# Tuning a minibinder against a Bacteroides BT4734/BF3469 family protein

Target sequence, possibly a single domain: MIVAMETSTAKHEPFLISEFPDVRSKKPRDIPFACFIGRIRGDDFKAHTLNYRRLAAQPDRKAEAQALKGRTPCVVTAGTCRGGHAVRNLTSYSGLLCIDLDHTDGRTDEIVRRVSTLPWVVAAFRSISGNGLKVVAR

Starting binder: NIEELFKKYKNVTFDPKSKSFKKVKKELEEELKKNGLKVSFDEDDDEDVKFQKLLGMALLKLYFGDKAKEFSQ

A model of the two together, with the target as the first chain:
């Protein structure tokens, strides 16, 4: 399940972040953070995520799953980059901080409800594996 | 209290070469260890990802107290 939320303090400037077509790319595109969240809330990644999880559940296909994960579009939430997908390549800061909660499977919905009440949380969404949660703070 | 510590760490500048980033990350690791919380890192995690995972455990400690150990490690 991919769960995304966005708080509506919409008077603020858009948070610009770099999106990469895959983890090896050195040619990012700068997009508003809301655009990335809209793609997650839609079904843009649904089929890719289901394929990853199907392969990862089979012990003899984990290498295929890892290769598929490497072709997943990804972002640097902290800002915009020149060059590859790494914080050291930041050329501007978005003011956003990603918080990575691991091993939340089974309690993810409870955690999402709790973090949704915090005024500094702008989004939360599941990891591609479904076993963790990403919380984006302002 | 842990909420104030979390707010302090949340405001750290993301320059992984800076001494202040490395110092704050180490302080957060030590604080979590004092609370009996272990954070596992994957082999390929770079320094910003490690920091994000440390913050995740701190948030879990804030919400779940001693039950935060169930999330991991």
């Amino acid at each position: 399940m991919i769960v995304a939320m966005e708080t509506s303090t919409a008077k603020h400037e858009p948070f610009l972040i770099s999106e990469f077509p895959d983890v090896r790319s050195k040619k990012p595109r700068d997009i508003p953070f809301a655009c990335f969240i809209g793609r997650i809330r839609g079904d843009d990644f649904k089929a890719h995520t289901l394929n990853y999880r199907r392969l990862a559940a089979q012990p003899d296909r984990k290498a295929e799953a890892q290769a598929l994960k490497g072709r997943t579009p990804c972002v640097v939430t902290a800002g915009t980059c020149r060059g590859g997908h790494a914080v050291r390549n930041l050329t501007s800061y978005s003011g956003l901080l990603c918080i990575d909660l691991d091993h939340t499977d089974g309690r993810t919905d409870e955690i999402v409800r709790r973090v949704s009440t915090l005024p500094w949380v702008v989004a939360a969404f599941r990891s591609i594996s479904g076993n963790g949660l990403k919380v984006v703070a302002r | 209290n842990i909420e104030e510590l979390f707010k302090k760490y949340k405001n750290v500048t993301f320059d992984p070469k800076s001494k202040s980033f490395k110092k704050v990350k180490k302080e957060l690791e030590e604080e979590l260890k004092k609370n009996g919380l272990k954070v596992s890192f994957d082999e390929d995690d770079d320094e910003d990802v490690k920091f994000q995972k440390l913050l995740g455990m701190a948030l879990l400690k804030l919400y779940f107290g001693d039950k935060a150990k169930e999330f991991s490690q």

The site centers on a target strand, L97 to L101. Nearby lie a polar loop (D102 to R107), a helix bearing E110, I111, R114 and V115, and the hydrophobic L118 and W120. The binder meets this surface mainly through helices 1 and 3 and its tail. Residues numbered 73 or below are the binder's; higher numbers are the target's.

All structures and binding outcomes here are computer predictions, not measurements. Each round modifies the template, the best design so far, and is judged against it.

## Round 1

Is predicted binding preserved, improved or reduced following D48A+Y63L?

Result: Improved, and this becomes the template. Both substitutions are in helix 3. A48 still meets target V87, while L63 keeps tyrosine's contacts with R114 and V115, including a backbone hydrogen bond. Removing a charge beside nonpolar V87 may help, but neither substitution is tested alone.

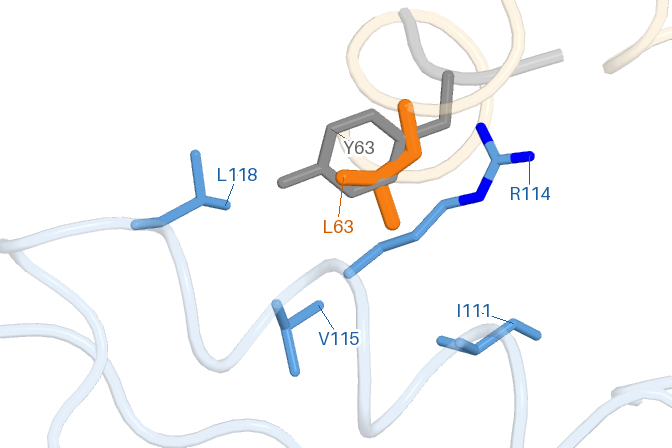
Y63L beside target I111, R114 and V115, with the old side chain gray, the new one orange and target residues blue. Only one of the repeated predictions is pictured each time, with dashes for its possible hydrogen bonds; the text counts only contacts that most of the models share.

## Round 2

Would dropping G56L+L60F from the panel mean missing a better predicted binder?

Result: No; predicted binding declines sharply, and the complex cannot be placed reliably. In the template, G56 grazes target I99 to L101, and L60 rests against L101 and I111. Enlarging both probably crowds helix 3 off the strand.

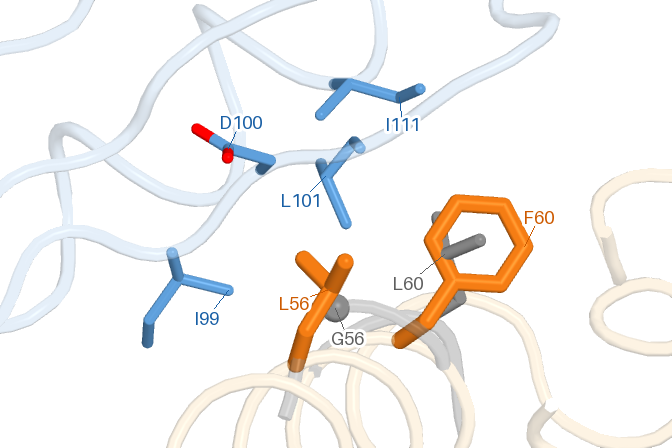
G56L+L60F beside target I99, D100, L101 and I111.

## Round 3

Up, down or flat: predicted binding after Y9I+G56F?

Result: Far down. I9, in helix 1, engages target L97 more than tyrosine did, and F56 reaches L101 and H103, while binder Q52 loses its packing against C98. The added contacts bring no overall benefit, perhaps because a ring at 56 disturbs the seating of helix 3.

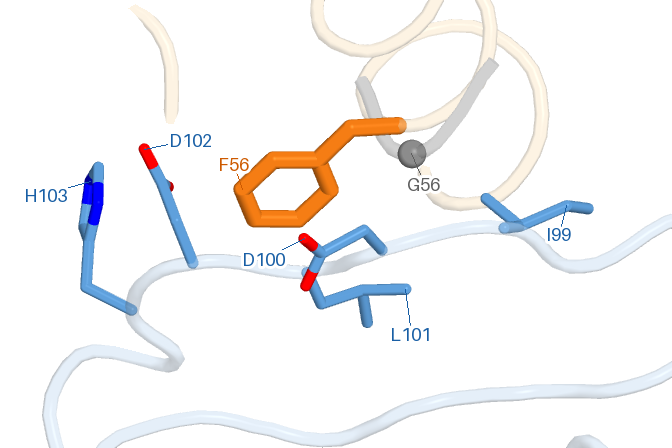
G56F beside target I99 to H103.

## Round 4

Is predicted binding preserved in the N11V+G56Y+F64V variant?

Result: No, it is greatly reduced, with no dependable docked structure. Binder N11 has no lasting target contact, whereas F64 covers E110, I111 and R114, a surface valine is probably too short to span. Every bulky replacement of G56 has fared badly, though always alongside other substitutions.

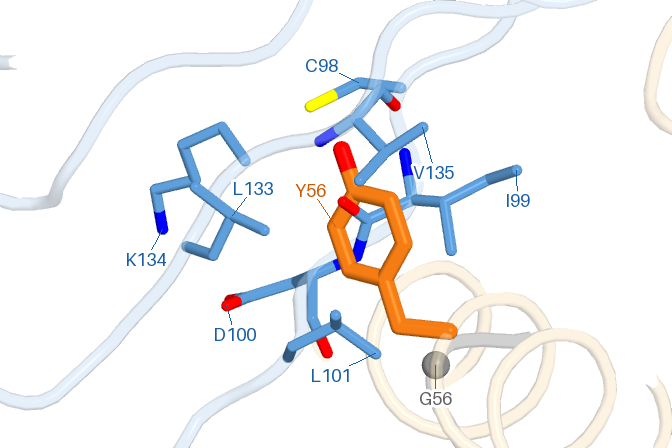
G56Y laid onto the template's pose, near target C98 to L101 and K134.

## Round 5

Can T13F+L60W out-bind the template in the prediction?

Result: No, it falls short. F13, in helix 1, gives up threonine's contact with target Y93. W60 retains L101 and I111 and adds T104, but binder F71 loses T104, suggesting that the larger ring displaces a neighbor.

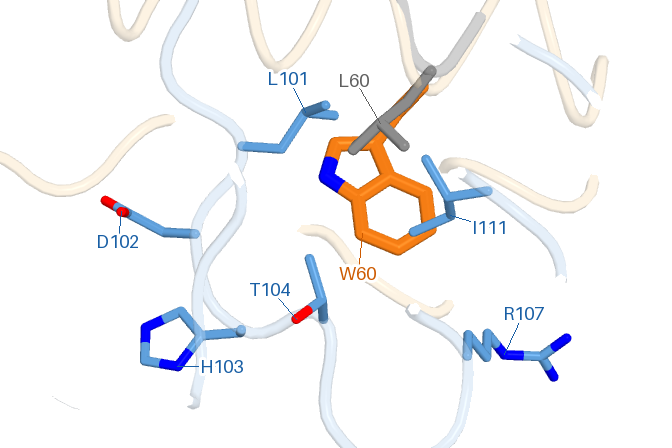
L60W beside target L101, T104 and I111.

## Round 6

Is predicted binding preserved, improved or reduced following Q52L+K53Y+F71K?

Result: Greatly reduced, and the binding arrangement is uncertain. In the template, Q52 lies against target C98, K53 forms a salt bridge with D102, and the tail's F71 nestles among T104, D105, R107 and I111. Losing the bridge and putting a positive charge near R107 could both hurt.

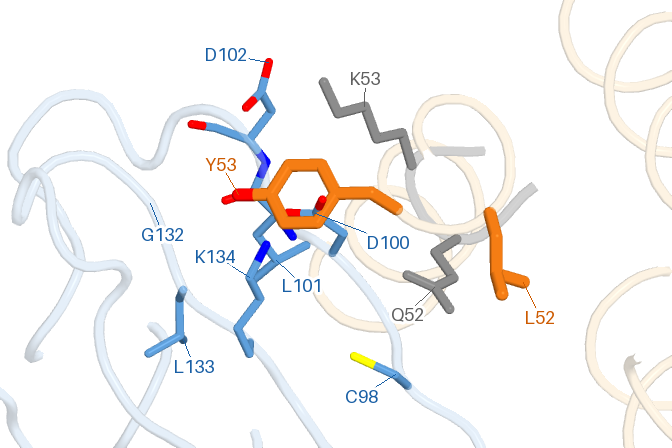
Q52L+K53Y laid onto the template's pose, near target C98, D100 and D102.

## Round 7

Would skipping L59Y+L60Q mean missing a better predicted binder?

Result: No; predicted binding falls steeply, with no trustworthy placement. These helix 3 leucines cover a hydrophobic patch, L59 against target I99, V115 and V135, and L60 against L101 and I111. Polar groups are probably costly to bury there, and tyrosine adds bulk.

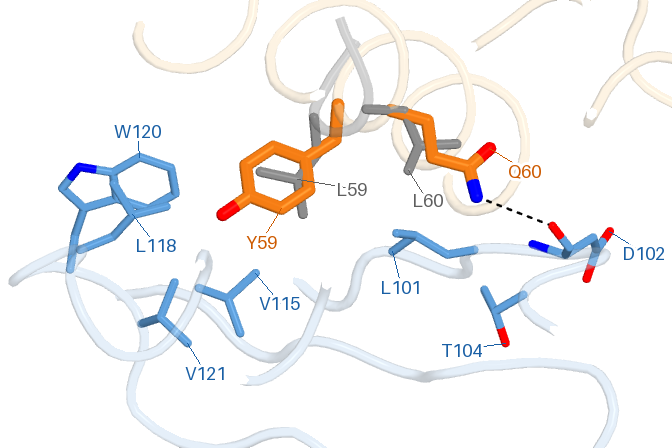
L59Y+L60Q near target L101, V115 and W120.

## Round 8

Up, down or flat: predicted binding after L63V+F64K?

Result: Far down, and no convincing complex emerges. Both template residues lean on the target helix around R114. Valine is shorter than leucine and less suited to a helix, while lysine replaces the ring over I111 with a charge near arginines. Either could be responsible.

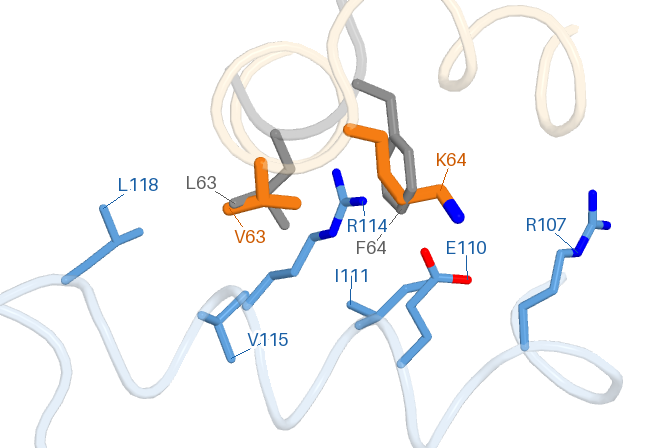
L63V+F64K near target E110, I111, R114 and V115.

## Round 9

Is predicted binding preserved in the F14M+L59I+F71L variant?

Result: No, it is reduced. M14, in the loop after helix 1, keeps target L97 but loses V87. I59 exchanges V115 and V135 for W120, and L71 retains only R107. All remain hydrophobic, so shape and reach appear to matter too.

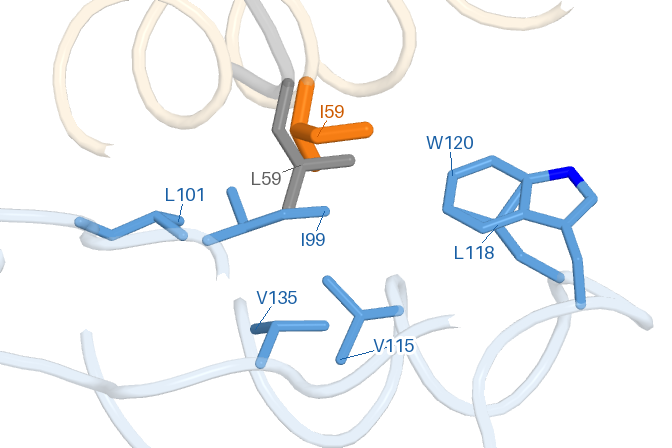
L59I among target I99, V115, W120 and V135.

## Round 10

Can N11L+F64Y out-bind the template in the prediction?

Result: No, it roughly ties, and the template stays. Binder position 11 remains off the interface. Y64 preserves the ring's contacts with target E110, I111 and R114 and adds a hydrogen bond to E110. That bond may merely replace bonds to water.

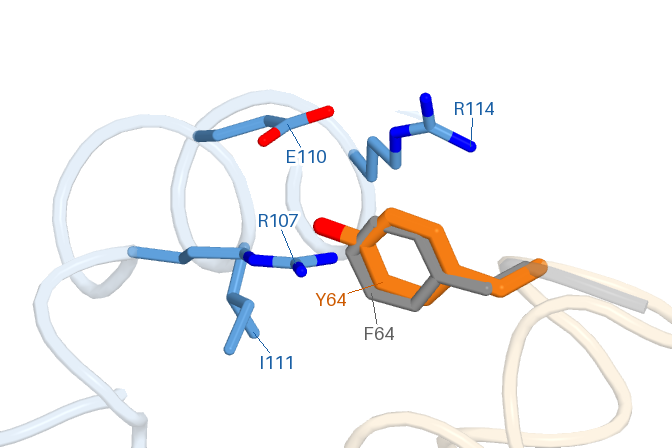
F64Y beside target R107, E110, I111 and R114.

## Round 11

Is predicted binding preserved, improved or reduced following F6L+Q52E?

Result: Improved, and both substitutions carry forward. L6, in helix 1, keeps target W120 but loses I99. E52 preserves the C98 contact and the backbone-to-backbone hydrogen bond with D100. Binder F14 replaces T13 against Y93. These modest shifts do not clearly explain the gain.

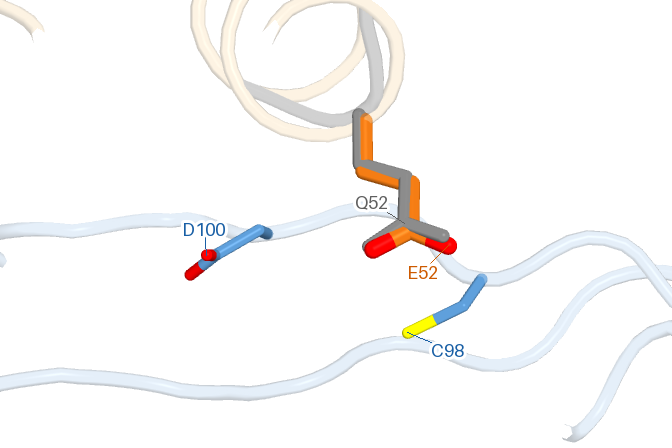
Q52E beside target C98 and D100.

## Round 12

Would leaving out E3Y+F14V+L63R mean missing a better predicted binder?

Result: No; predicted binding drops heavily, leaving the docking unresolved. Binder E3 only brushes target W120, but F14 spans V87, Y93 and L97, which valine is unlikely to match. Arginine at 63 would also face target R114, inviting repulsion.

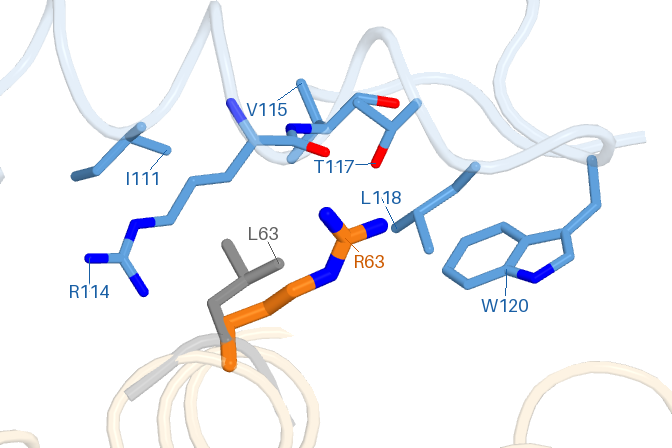
L63R laid onto the template's pose, near target R114, V115 and L118.

## Round 13

Up, down or flat: predicted binding after K7E+V49K?

Result: Flat, so the template stays. Neither original residue contacts the target steadily, nor does E7. K49, in helix 3, gains a salt bridge with target D100 but approaches positive K134, while binder E52 now sits near negative D100. Attraction and repulsion may cancel.

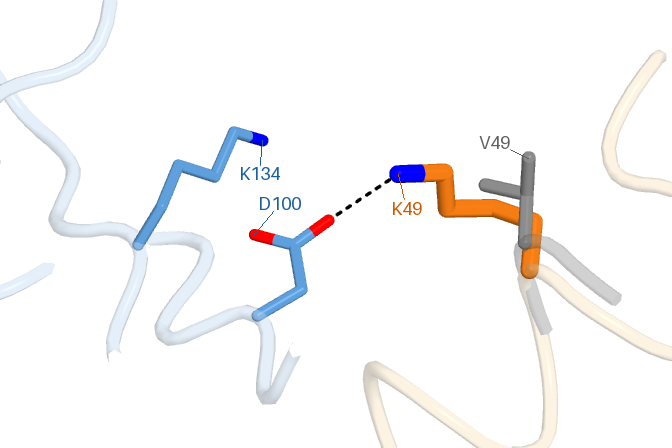
V49K beside target D100 and K134.

## Round 14

Is predicted binding preserved in the P16N+L55T+F64Y variant?

Result: No, it is reduced. Binder loop position 16 stays clear of the target, and Y64 again bonds to E110. T55, in helix 3, keeps I99 but loses L97. Since F64Y was tolerated in round 10, the smaller, polar threonine is a likely cause, though losing proline could alter the loop.

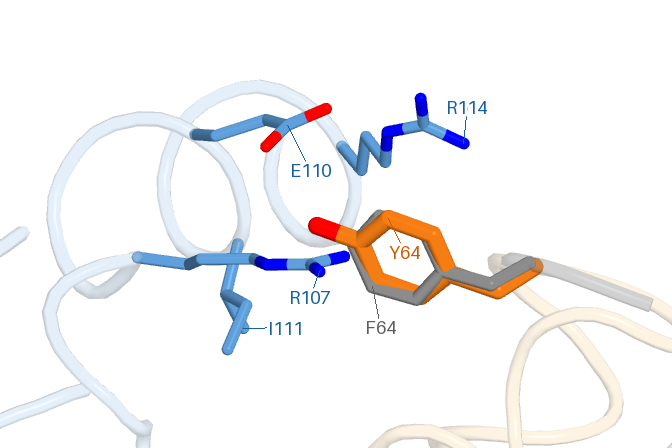
F64Y near target R107, E110, I111 and R114.

## Round 15

Can E52F+L55M out-bind the template in the prediction?

Result: No, it falls far short and finds no credible docking position. In the template, E52 and L55 lie along target L97 to D100. A ring at 52 may obstruct the close backbone approach to D100, and methionine may fit differently from leucine.

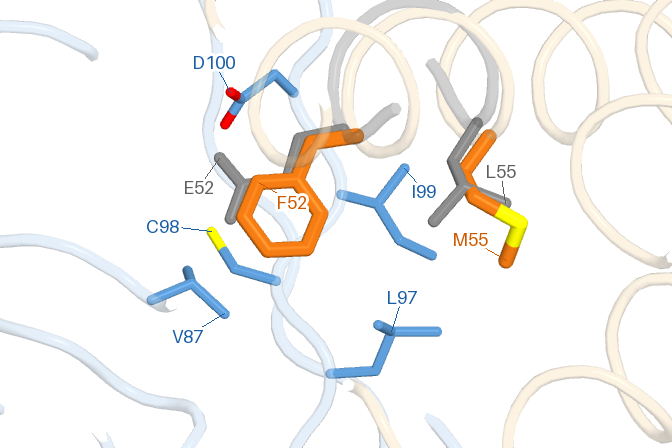
E52F+L55M near target L97, C98, I99 and D100.

## Round 16

Is predicted binding preserved, improved or reduced following K53G+L60E+F71Y?

Result: Greatly reduced. G53 loses the salt bridge to target D102. E60 loses I111 and pairs with R107, while binder E70 loses its own bridge to that arginine. Y71 retains only R107. The new charge pair seems a poor exchange for hydrophobic coverage.

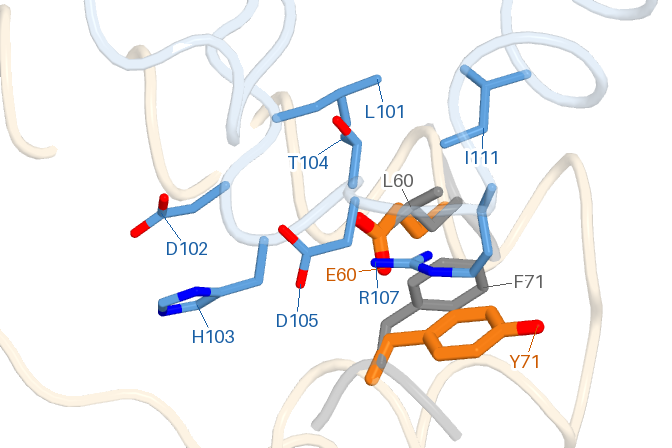
L60E+F71Y near target L101, T104, R107 and I111.

## Round 17

Would dropping P16M+L60I mean missing a better predicted binder?

Result: No; predicted binding declines. M16, like proline, stays off the target. I60 still meets L101 and I111, but binder K53, L63 and F64 lose contacts with D102, V115 and R107, respectively. Isoleucine's branching near the backbone may shift helix 3, although the proline substitution could contribute.

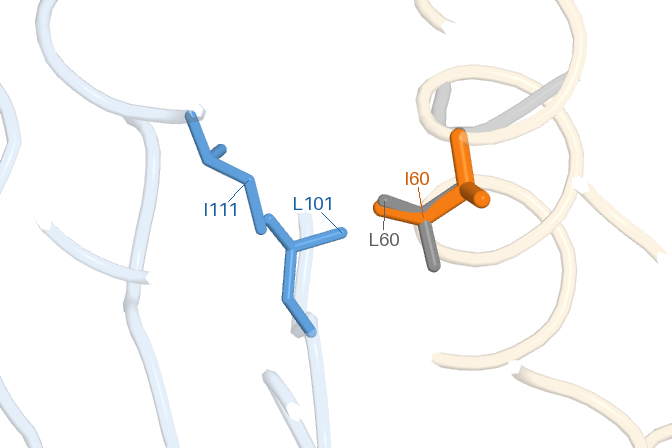
L60I beside target L101 and I111.

## Round 18

Up, down or flat: predicted binding after F51Y+L59F?

Result: Down. Y51, in helix 3, loses a faint contact with target L97. F59 keeps V115 but trades I99 and V135 for L101, L118 and W120. Binder L6 loses W120 and L60 loses I111, so the ring appears to gain ground at its neighbors' expense.

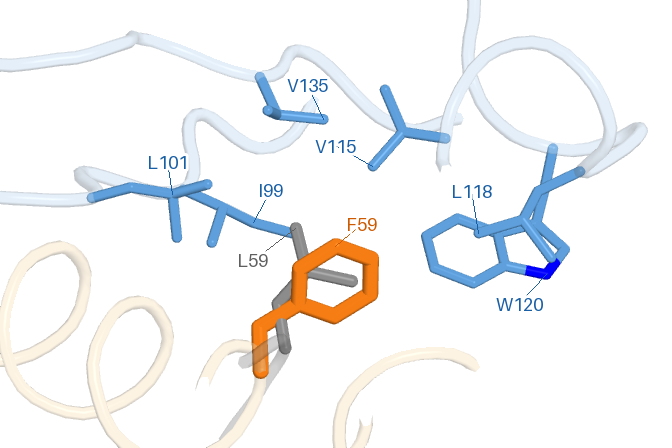
L59F among target I99, V115, L118, W120 and V135.

## Round 19

Is predicted binding preserved in the T13L+V49K+L62Y variant?

Result: Preserved and improved, making this the template. Where threonine skimmed target Y93, L13 engages L97. In helix 3, Y62 meets L118 instead of W120, while binder I2 gains W120 and L6 gains I99. K49 again bridges to D100 near K134. Since V49K was part of a tie in round 13, the new hydrophobic packing is the likelier source of the gain, though no substitution is isolated.

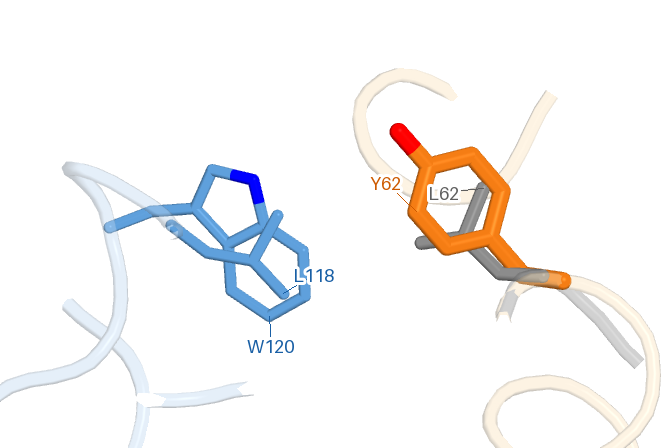
L62Y beside target L118 and W120.

## What this target wants from a binder

The best design comes from round 19 and carries F6L+T13L+D48A+V49K+Q52E+L62Y+Y63L. Its predicted binding is far better than the starting design's, and its interface is modelled with confidence.

Final binder: NIEELLKKYKNVLFDPKSKSFKKVKKELEEELKKNGLKVSFDEDDDEAKKFEKLLGMALLKYLFGDKAKEFSQ

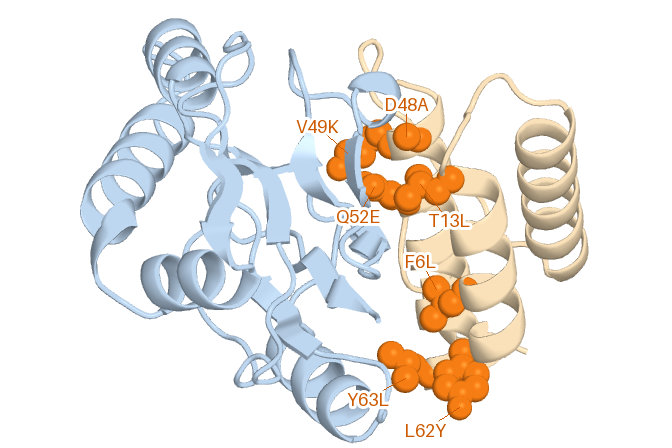
The final complex, with the target pale blue, the binder pale orange and side chains that differ from the start as orange spheres.

The predictions favor a closely fitted hydrophobic core on binder helix 3: leucines at 55, 59 and 60 against target I99, L101, I111 and V135, and leucine at 63 beside R114. Glycine at 56 appears to leave room for the target strand. An aromatic ring, phenylalanine or tyrosine, suits 64, and phenylalanine suits 71, both near R107 and I111.

Around this core, the favored design spreads I2, L6, L13, F14, A48 and Y62 across target W120, L97, Y93, V87 and L118. Its polar contacts include K10 with the R138 backbone, the E52 backbone with D100, K53 with D102, and E70 with R107.

The predictions disfavor bulk at 56, replacing the leucines at 55, 59 or 60, smaller residues at 14, and positive charges at 63, 64 or 71. These are inferences from combined substitutions. Throughout, an added contact or salt bridge is no assurance of better predicted binding, especially when neighboring residues lose theirs.